# Engineering a nanobody against a Nostoc abortive infection protein-like domain

Target sequence: MSNSKFTLATAKILRSLYEVSALNSKGQFCNGWQYRCRNLVSELAYFSEVEDKVHFVCNLREAKMFCKFSEAAWSIVQGQTDNTYLRENKGVTHGEHIVPISLVQRIAFKMLSEGASDEKIANMLSNLVEIVFITKNEKALLDSSIRNGGYGLKTTMPPGWNQDIFNHDWSNANRYARLEIAGIKLAQATINNSLNSNFTLIS

Starting nanobody sequence: DVQLVESGGGVVQPGGSLRLSCVASGYSISGLVMGWYRQAPGKEREKVAHISRVGTLDYADSAKGRFTISRDESKNTVYLQMNSLRPEDTAAYYCRAADSDKDAIYWGQGTLVTVSS

The target was an abortive infection protein-like C-terminal domain-containing protein from an unclassified Nostoc. Its site combined a helical stretch bearing Arg15, Tyr18 and Glu19 with a second region, where helical Ser113 and Glu114 led through a loop, Gly115 to Ser117, to Lys120. Residues are numbered sequentially along each chain, without an antibody numbering scheme.

All structures and binding outcomes here were computed, not measured. Each step edited the nanobody and was compared with the baseline, the best design up to that point.

## The CDR2 face and its neighbours

In step 1, the model said that p.Val33Asn, p.Ser52Leu and p.Asp58Ser weakened the interface. Val33 in CDR1 had rested against the target's Glu114 and Gly115, while in CDR2, Ser52 had grazed its Tyr18 and Asp58 had hydrogen-bonded to its Ser113. The variant had no reliable placement, so the harm could not be traced to one edit.

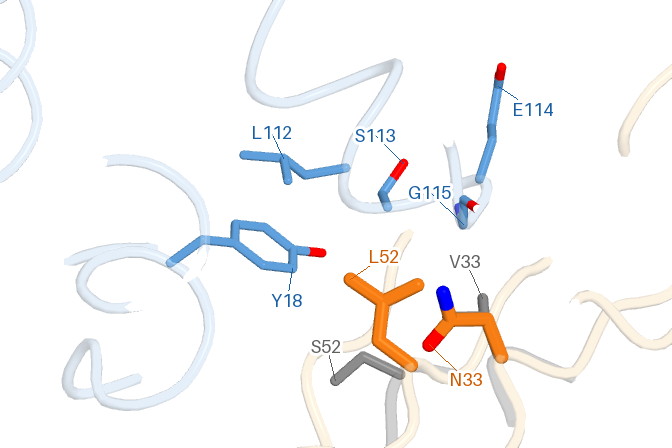
The p.Val33Asn and p.Ser52Leu edits on the baseline pose, with old side chains gray, new ones orange, and target residues including Tyr18, Glu114 and Gly115 blue. Here and below, any dashes link polar atoms that lie close in one sampled model; some don't hold up in repeat predictions, and the text doesn't count them.

Under p.His50Gln and p.Thr56Met in step 2, predicted affinity went down. In CDR2, His50 had lain against the target's Ser113 and Glu114, and Thr56 against its Tyr18 and Phe29. Two flexible side chains may have fitted less well, but no dependable pose emerged to show this.

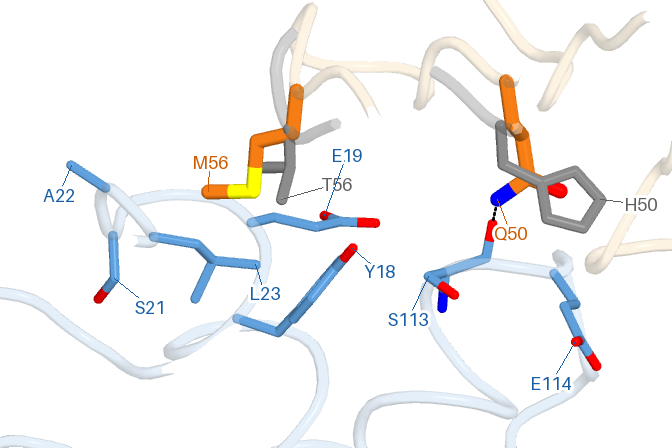
The p.His50Gln and p.Thr56Met edits near target Tyr18, Ser113 and Glu114.

Computed affinity following p.Arg53Tyr and p.Asp103Pro in step 3 turned out lower. Arg53 in CDR2 had formed a salt bridge with the target's Glu19, and Asp103 in CDR3 another with its Lys120, plus a hydrogen bond to Ser117. Neither replacement carried a charge, and the binding geometry became uncertain.

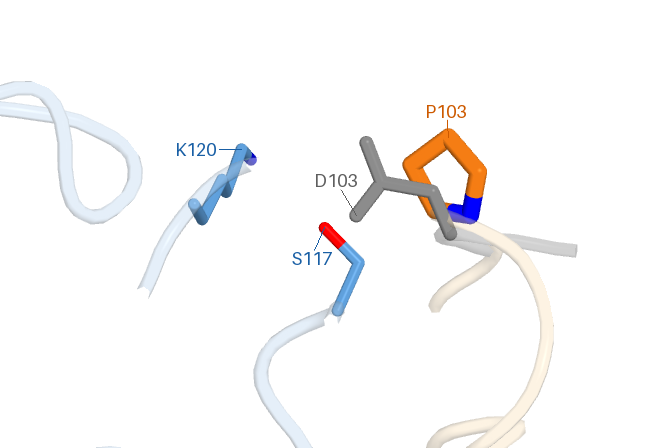
The p.Asp103Pro edit on the baseline pose, beside target Ser117 and Lys120.

In step 4, the model indicated that p.Thr56Ile and p.Ile105Val strengthened the interface, and both entered the baseline. Ile56 met the target's Tyr18 and Phe29 as threonine had, perhaps offering their rings a more nonpolar surface. Position 105 in CDR3 made no lasting contact with either side chain, though its contribution was not isolated.

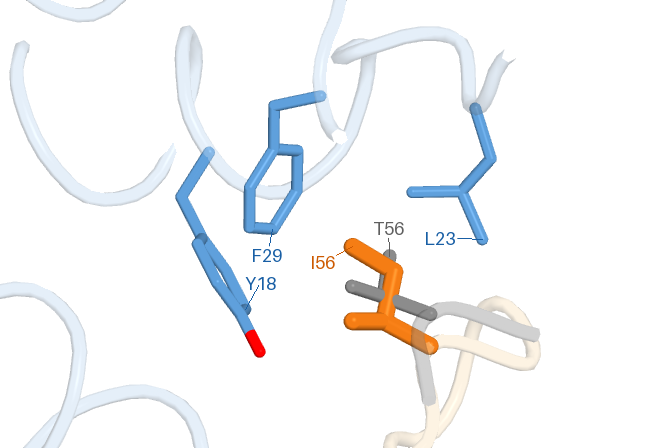
The p.Thr56Ile edit beside target Tyr18, Leu23 and Phe29.

## Around the target's Arg15 and Glu19

Under p.Arg53Ile and p.Val54Lys in step 5, predicted affinity fell sharply. Arg53 had paired with the target's Glu19, though close to the like-charged Arg15, and neighbouring Val54 had also leaned on Glu19. Moving the positive charge one position along CDR2 left no convincing pose in this background.

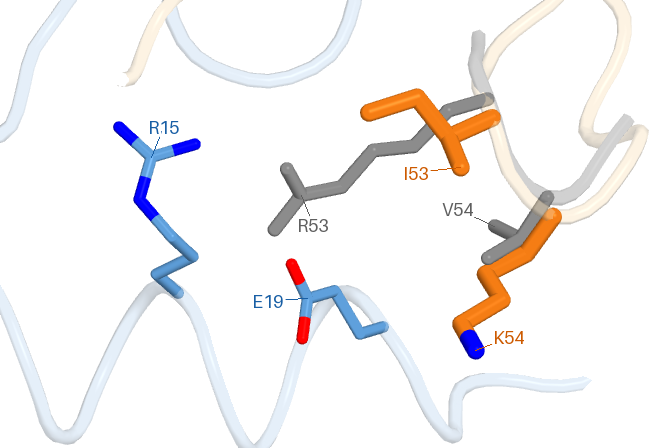
The p.Arg53Ile and p.Val54Lys edits near target Arg15 and Glu19.

Modelled affinity following p.His50Asp and p.Arg53Ser in step 6 was much lower, and the variant could not be placed reliably. Serine could not keep the salt bridge to the target's Glu19. Aspartate also put a negative charge where His50 had touched the target's Glu114, a plausible source of repulsion.

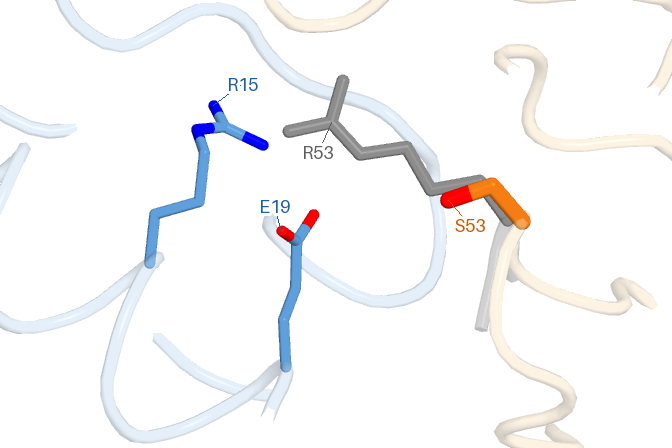
The p.Arg53Ser edit on the baseline pose, near target Arg15 and Glu19.

In step 7, the model found that p.Val33Tyr, p.Arg53Ile and p.Ser100His weakened the interface. Tyr33 gave up valine's contact with the target's Glu114, kept Gly115 and hydrogen-bonded to Arg15 and Glu19. Ile53 touched the target's Glu19 without a salt bridge, and His100 in CDR3 traded serine's bond to the target's Gly115 backbone for packing on Arg15. Framework Lys47 lost a salt bridge to the target's Glu114, but two like-charge pairings also vanished. These mixed changes did not clearly explain the decline.

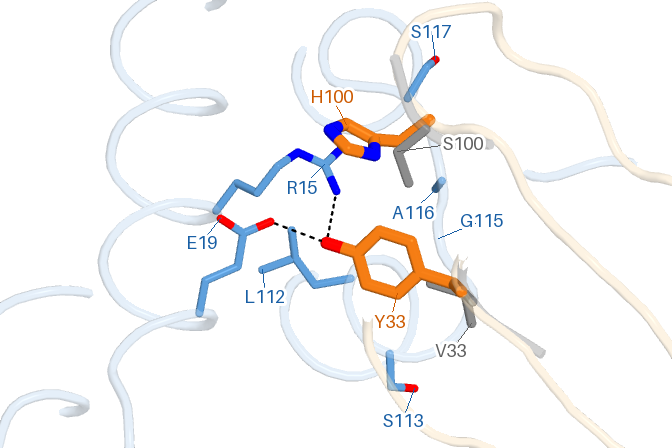
The p.Val33Tyr and p.Ser100His edits near target Arg15, Glu19 and Gly115.

Under p.Val33Tyr, p.Val54Lys and p.Asp101Lys in step 8, predicted affinity went up, and all three joined the baseline. Tyr33 again bonded to the target's Arg15 and Glu19, as suits a hydroxyl that can both donate and accept, and the Lys47 salt bridge and like-charge pairings again disappeared. Lys54 lay against the target's Glu19 as valine had, now with a complementary charge, while Arg53 remained. Position 101 in CDR3 had no persistent contact before or after.

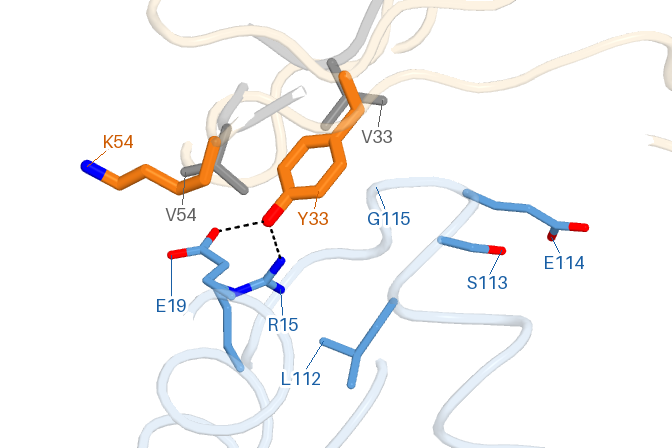
The p.Val33Tyr and p.Val54Lys edits near target Arg15, Glu19 and Gly115.

Computed affinity following p.Gly55Tyr and p.Ser100Phe in step 9 was far lower. Gly55 in CDR2 had made no regular contact, and Ser100 had only brushed the target's Arg15 and residues 115 to 118. The rings may have crowded the interface or strained CDR2, but the pose was too uncertain to tell.

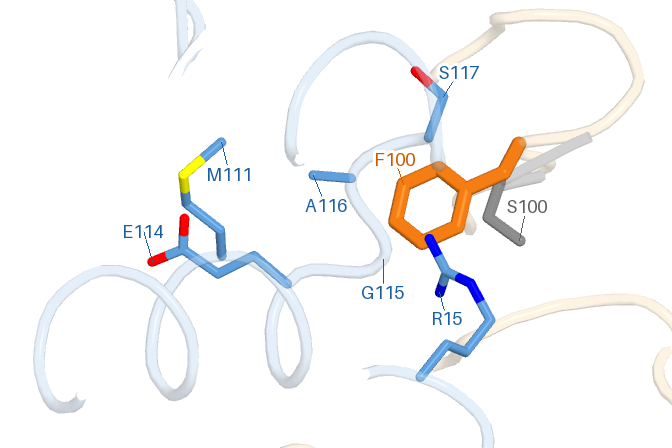
The p.Ser100Phe edit on the baseline pose, near target Arg15 and Gly115 to Ser117.

In step 10, the model said that the reversions p.Tyr33Val and p.Lys54Val greatly weakened the interface. Val33 returned to the target's Glu114 and Gly115 without tyrosine's hydrogen bonds, Val54 still touched Glu19, and binder His50 lost a bond to the target's Ser113 backbone. Since Lys101 remained, the earlier gain apparently needed Tyr33, Lys54 or both.

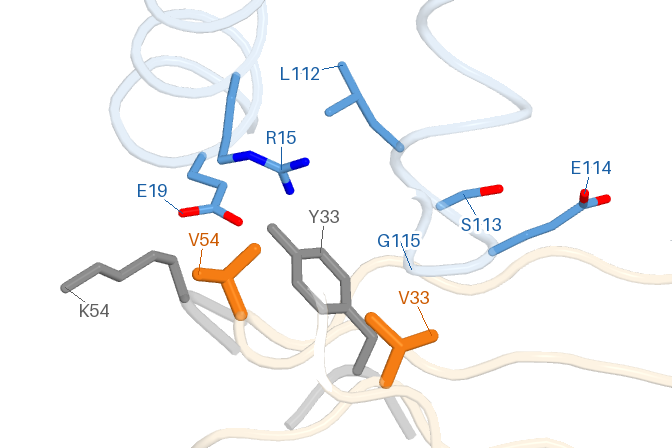
The p.Tyr33Val and p.Lys54Val edits near target Arg15, Glu19 and Glu114.

## Where CDR2 and CDR3 flank the site

Under p.Ser52Leu and p.Asp103Asn in step 11, predicted affinity dropped steeply, with no trustworthy pose. Asparagine kept roughly the shape of Asp103 but lacked the charge that paired with the target's Lys120. Leucine added bulk where Ser52 had only skimmed the target's Tyr18. Either could have been responsible.

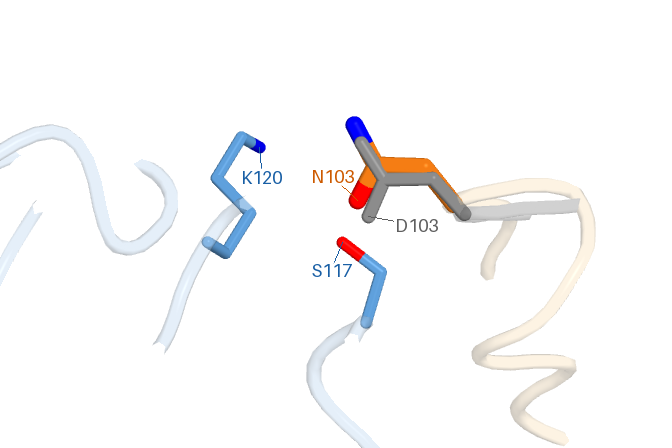
The p.Asp103Asn edit on the baseline pose, beside target Ser117 and Lys120.

Modelled affinity following p.Arg53Ile and p.Ser100His in step 12 turned out higher, and both were carried forward. Ile53 scarcely reached the target's Glu19, losing the salt bridge but also the like-charge approach to Arg15, against which His100 now packed. The target's Glu19 gained hydrogen bonds from binder Ser52 and the Lys54 backbone, along with packing from Tyr33. This design differed from that of step 7 only by Lys54 and Lys101, suggesting that the edits depended on one or both lysines.

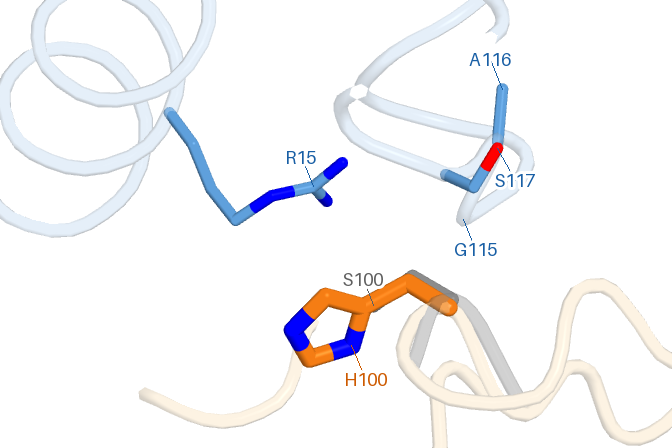
The p.Ser100His edit near target Arg15 and Gly115 to Ser117.

In step 13, the model indicated that p.Ser52Tyr and p.Arg96Leu severely weakened the interface, leaving no credible placement. Ser52 had bonded to the target's Glu19, and Arg96 in CDR3 to its Glu114 backbone. Leucine's side chain could not donate that bond, and tyrosine was probably too large to stand in for serine.

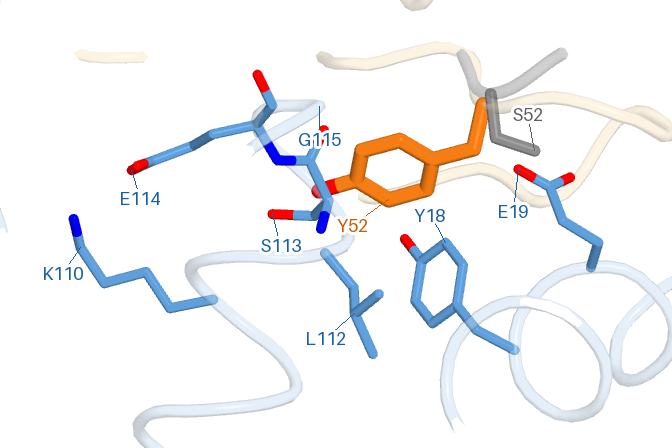
The p.Ser52Tyr edit on the baseline pose, near target Tyr18 and Glu19.

Under p.Ser52Lys and p.Asp99Gln in step 14, predicted affinity went far down. Lys52 exchanged serine's bond to the target's Glu19 for bonds to its Tyr18 and Ser21 backbone, while position 99 in CDR3 still only grazed the target's Gly115. The nanobody shifted, and Tyr33 lost the target's Arg15 and Gly115. The new contacts apparently came at the expense of a better arrangement.

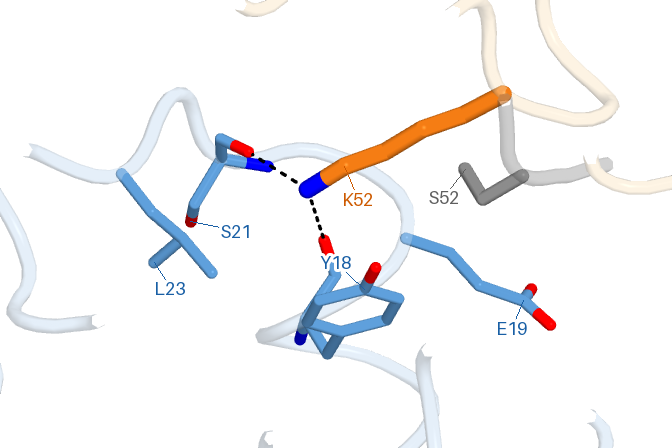
The p.Ser52Lys edit near target Tyr18, Glu19 and Ser21.

## Contacts across both halves of the site

Computed affinity following p.Ile56Ala and p.Asp58Asn in step 15 was about unchanged, and the baseline stood. Ala56 kept the target's Tyr18 but lost isoleucine's contact with Glu19. Asn58 still touched the target's Ser113, although both it and His50 lacked the former hydrogen bonds there. Those bonds, and bulk at 56, therefore seemed dispensable.

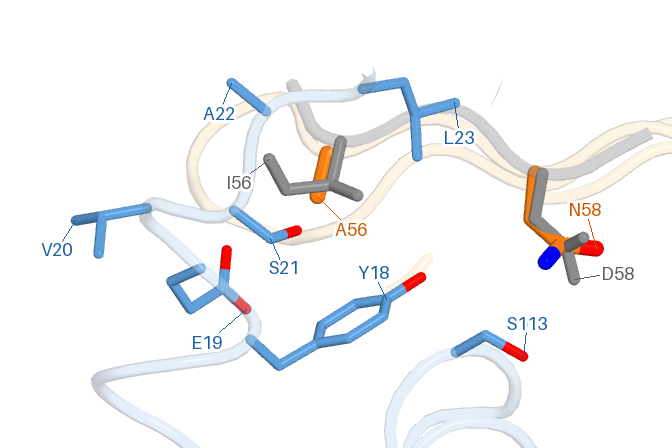
The p.Ile56Ala and p.Asp58Asn edits near target Tyr18, Glu19 and Ser113.

In step 16, the model found that p.Tyr33Phe, p.Ile53Thr and p.Asp58Asn greatly weakened the interface, and no pose was convincing. Phenylalanine lacked the hydroxyl that had linked the target's Arg15 and Glu19. That loss was the likeliest cause, though not isolated, since Ile53 had made little contact and Asn58 had been tolerated in step 15.

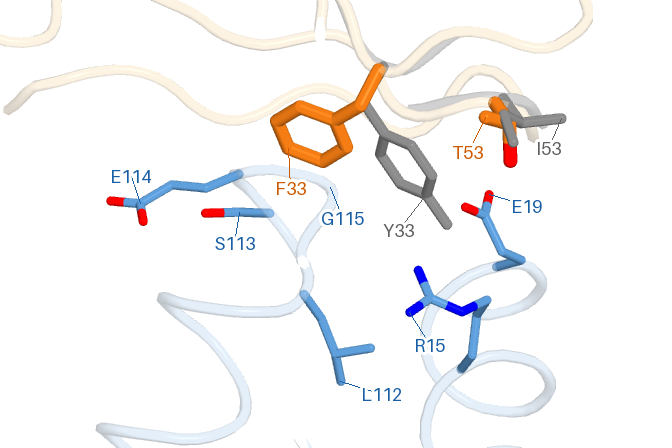
The p.Tyr33Phe and p.Ile53Thr edits on the baseline pose, near target Arg15 and Glu19.

Under p.Ile53Ala and p.Asp103Ser in step 17, predicted affinity fell heavily, and the pose was unresolved. Ile53 had hardly met the target's Glu19, whereas Asp103 had packed against its Ser117 and formed a salt bridge with Lys120. Losing that charge was the more probable explanation.

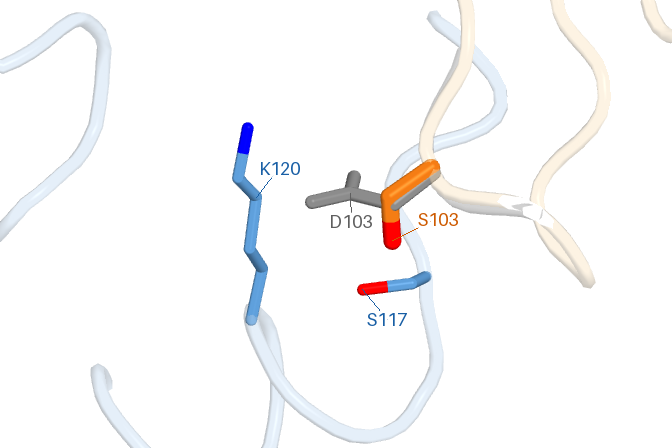
The p.Asp103Ser edit on the baseline pose, beside target Ser117 and Lys120.

Modelled affinity following p.Tyr33Thr and p.Ser52His in step 18 turned out much lower, with no secure placement. Both original residues had hydrogen-bonded to the target's Glu19. Threonine was probably too short to reproduce tyrosine's reach, and histidine too bulky for serine's place.

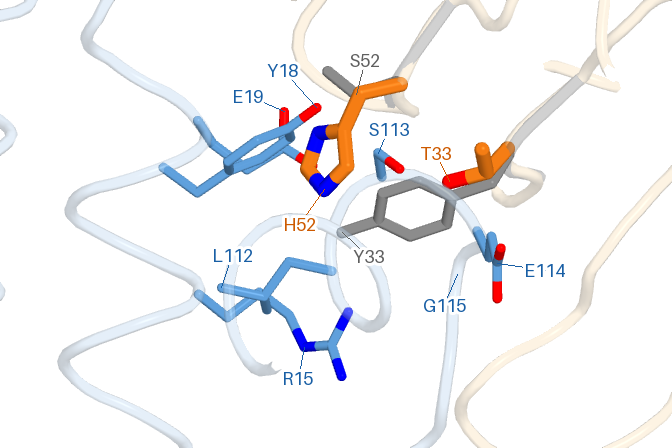
The p.Tyr33Thr and p.Ser52His edits on the baseline pose, near target Arg15, Tyr18 and Glu19.

## The assembled interface

The best design was that of step 12, carrying p.Val33Tyr, p.Arg53Ile, p.Val54Lys, p.Thr56Ile, p.Ser100His, p.Asp101Lys and p.Ile105Val. It was predicted to bind far better than the start, with moderate confidence in its interface.

Final nanobody sequence: DVQLVESGGGVVQPGGSLRLSCVASGYSISGLYMGWYRQAPGKEREKVAHISIKGILDYADSAKGRFTISRDESKNTVYLQMNSLRPEDTAAYYCRAADHKKDAVYWGQGTLVTVSS

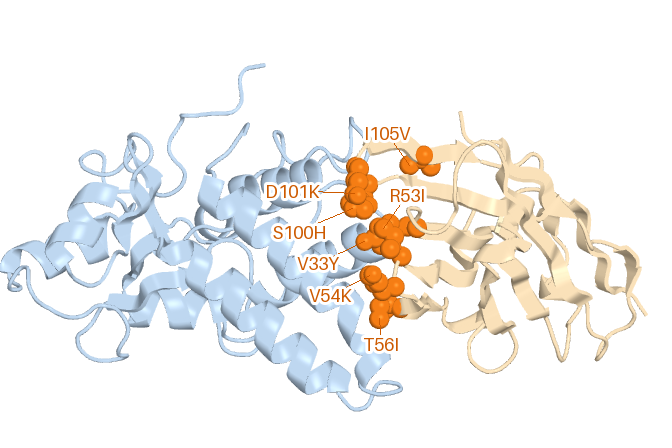
The whole final complex, with the target pale blue, the nanobody pale orange and the changed side chains as orange spheres.

The predictions favored a polar network around the target's Glu19, built from binder Tyr33, a small hydrogen-bonding Ser52 and the Lys54 backbone. The target's Arg15 was served by the Tyr33 hydroxyl and the His100 ring, although His100 and Ile53 improved the design only with Lys54 and Lys101 present. Across the site, the predictions favored keeping His50 and Arg96 to bond with the target's Ser113 and Glu114 backbone, and negatively charged Asp103 opposite its Lys120. Binder positions 56 and 58 appeared more forgiving.

The changes to avoid were enlarging Ser52, neutralizing Asp103, replacing Tyr33, His50 or Arg96, and pairing aromatic rings at 55 and 100. Because edits always came in groups, these preferences remained inferences from combinations.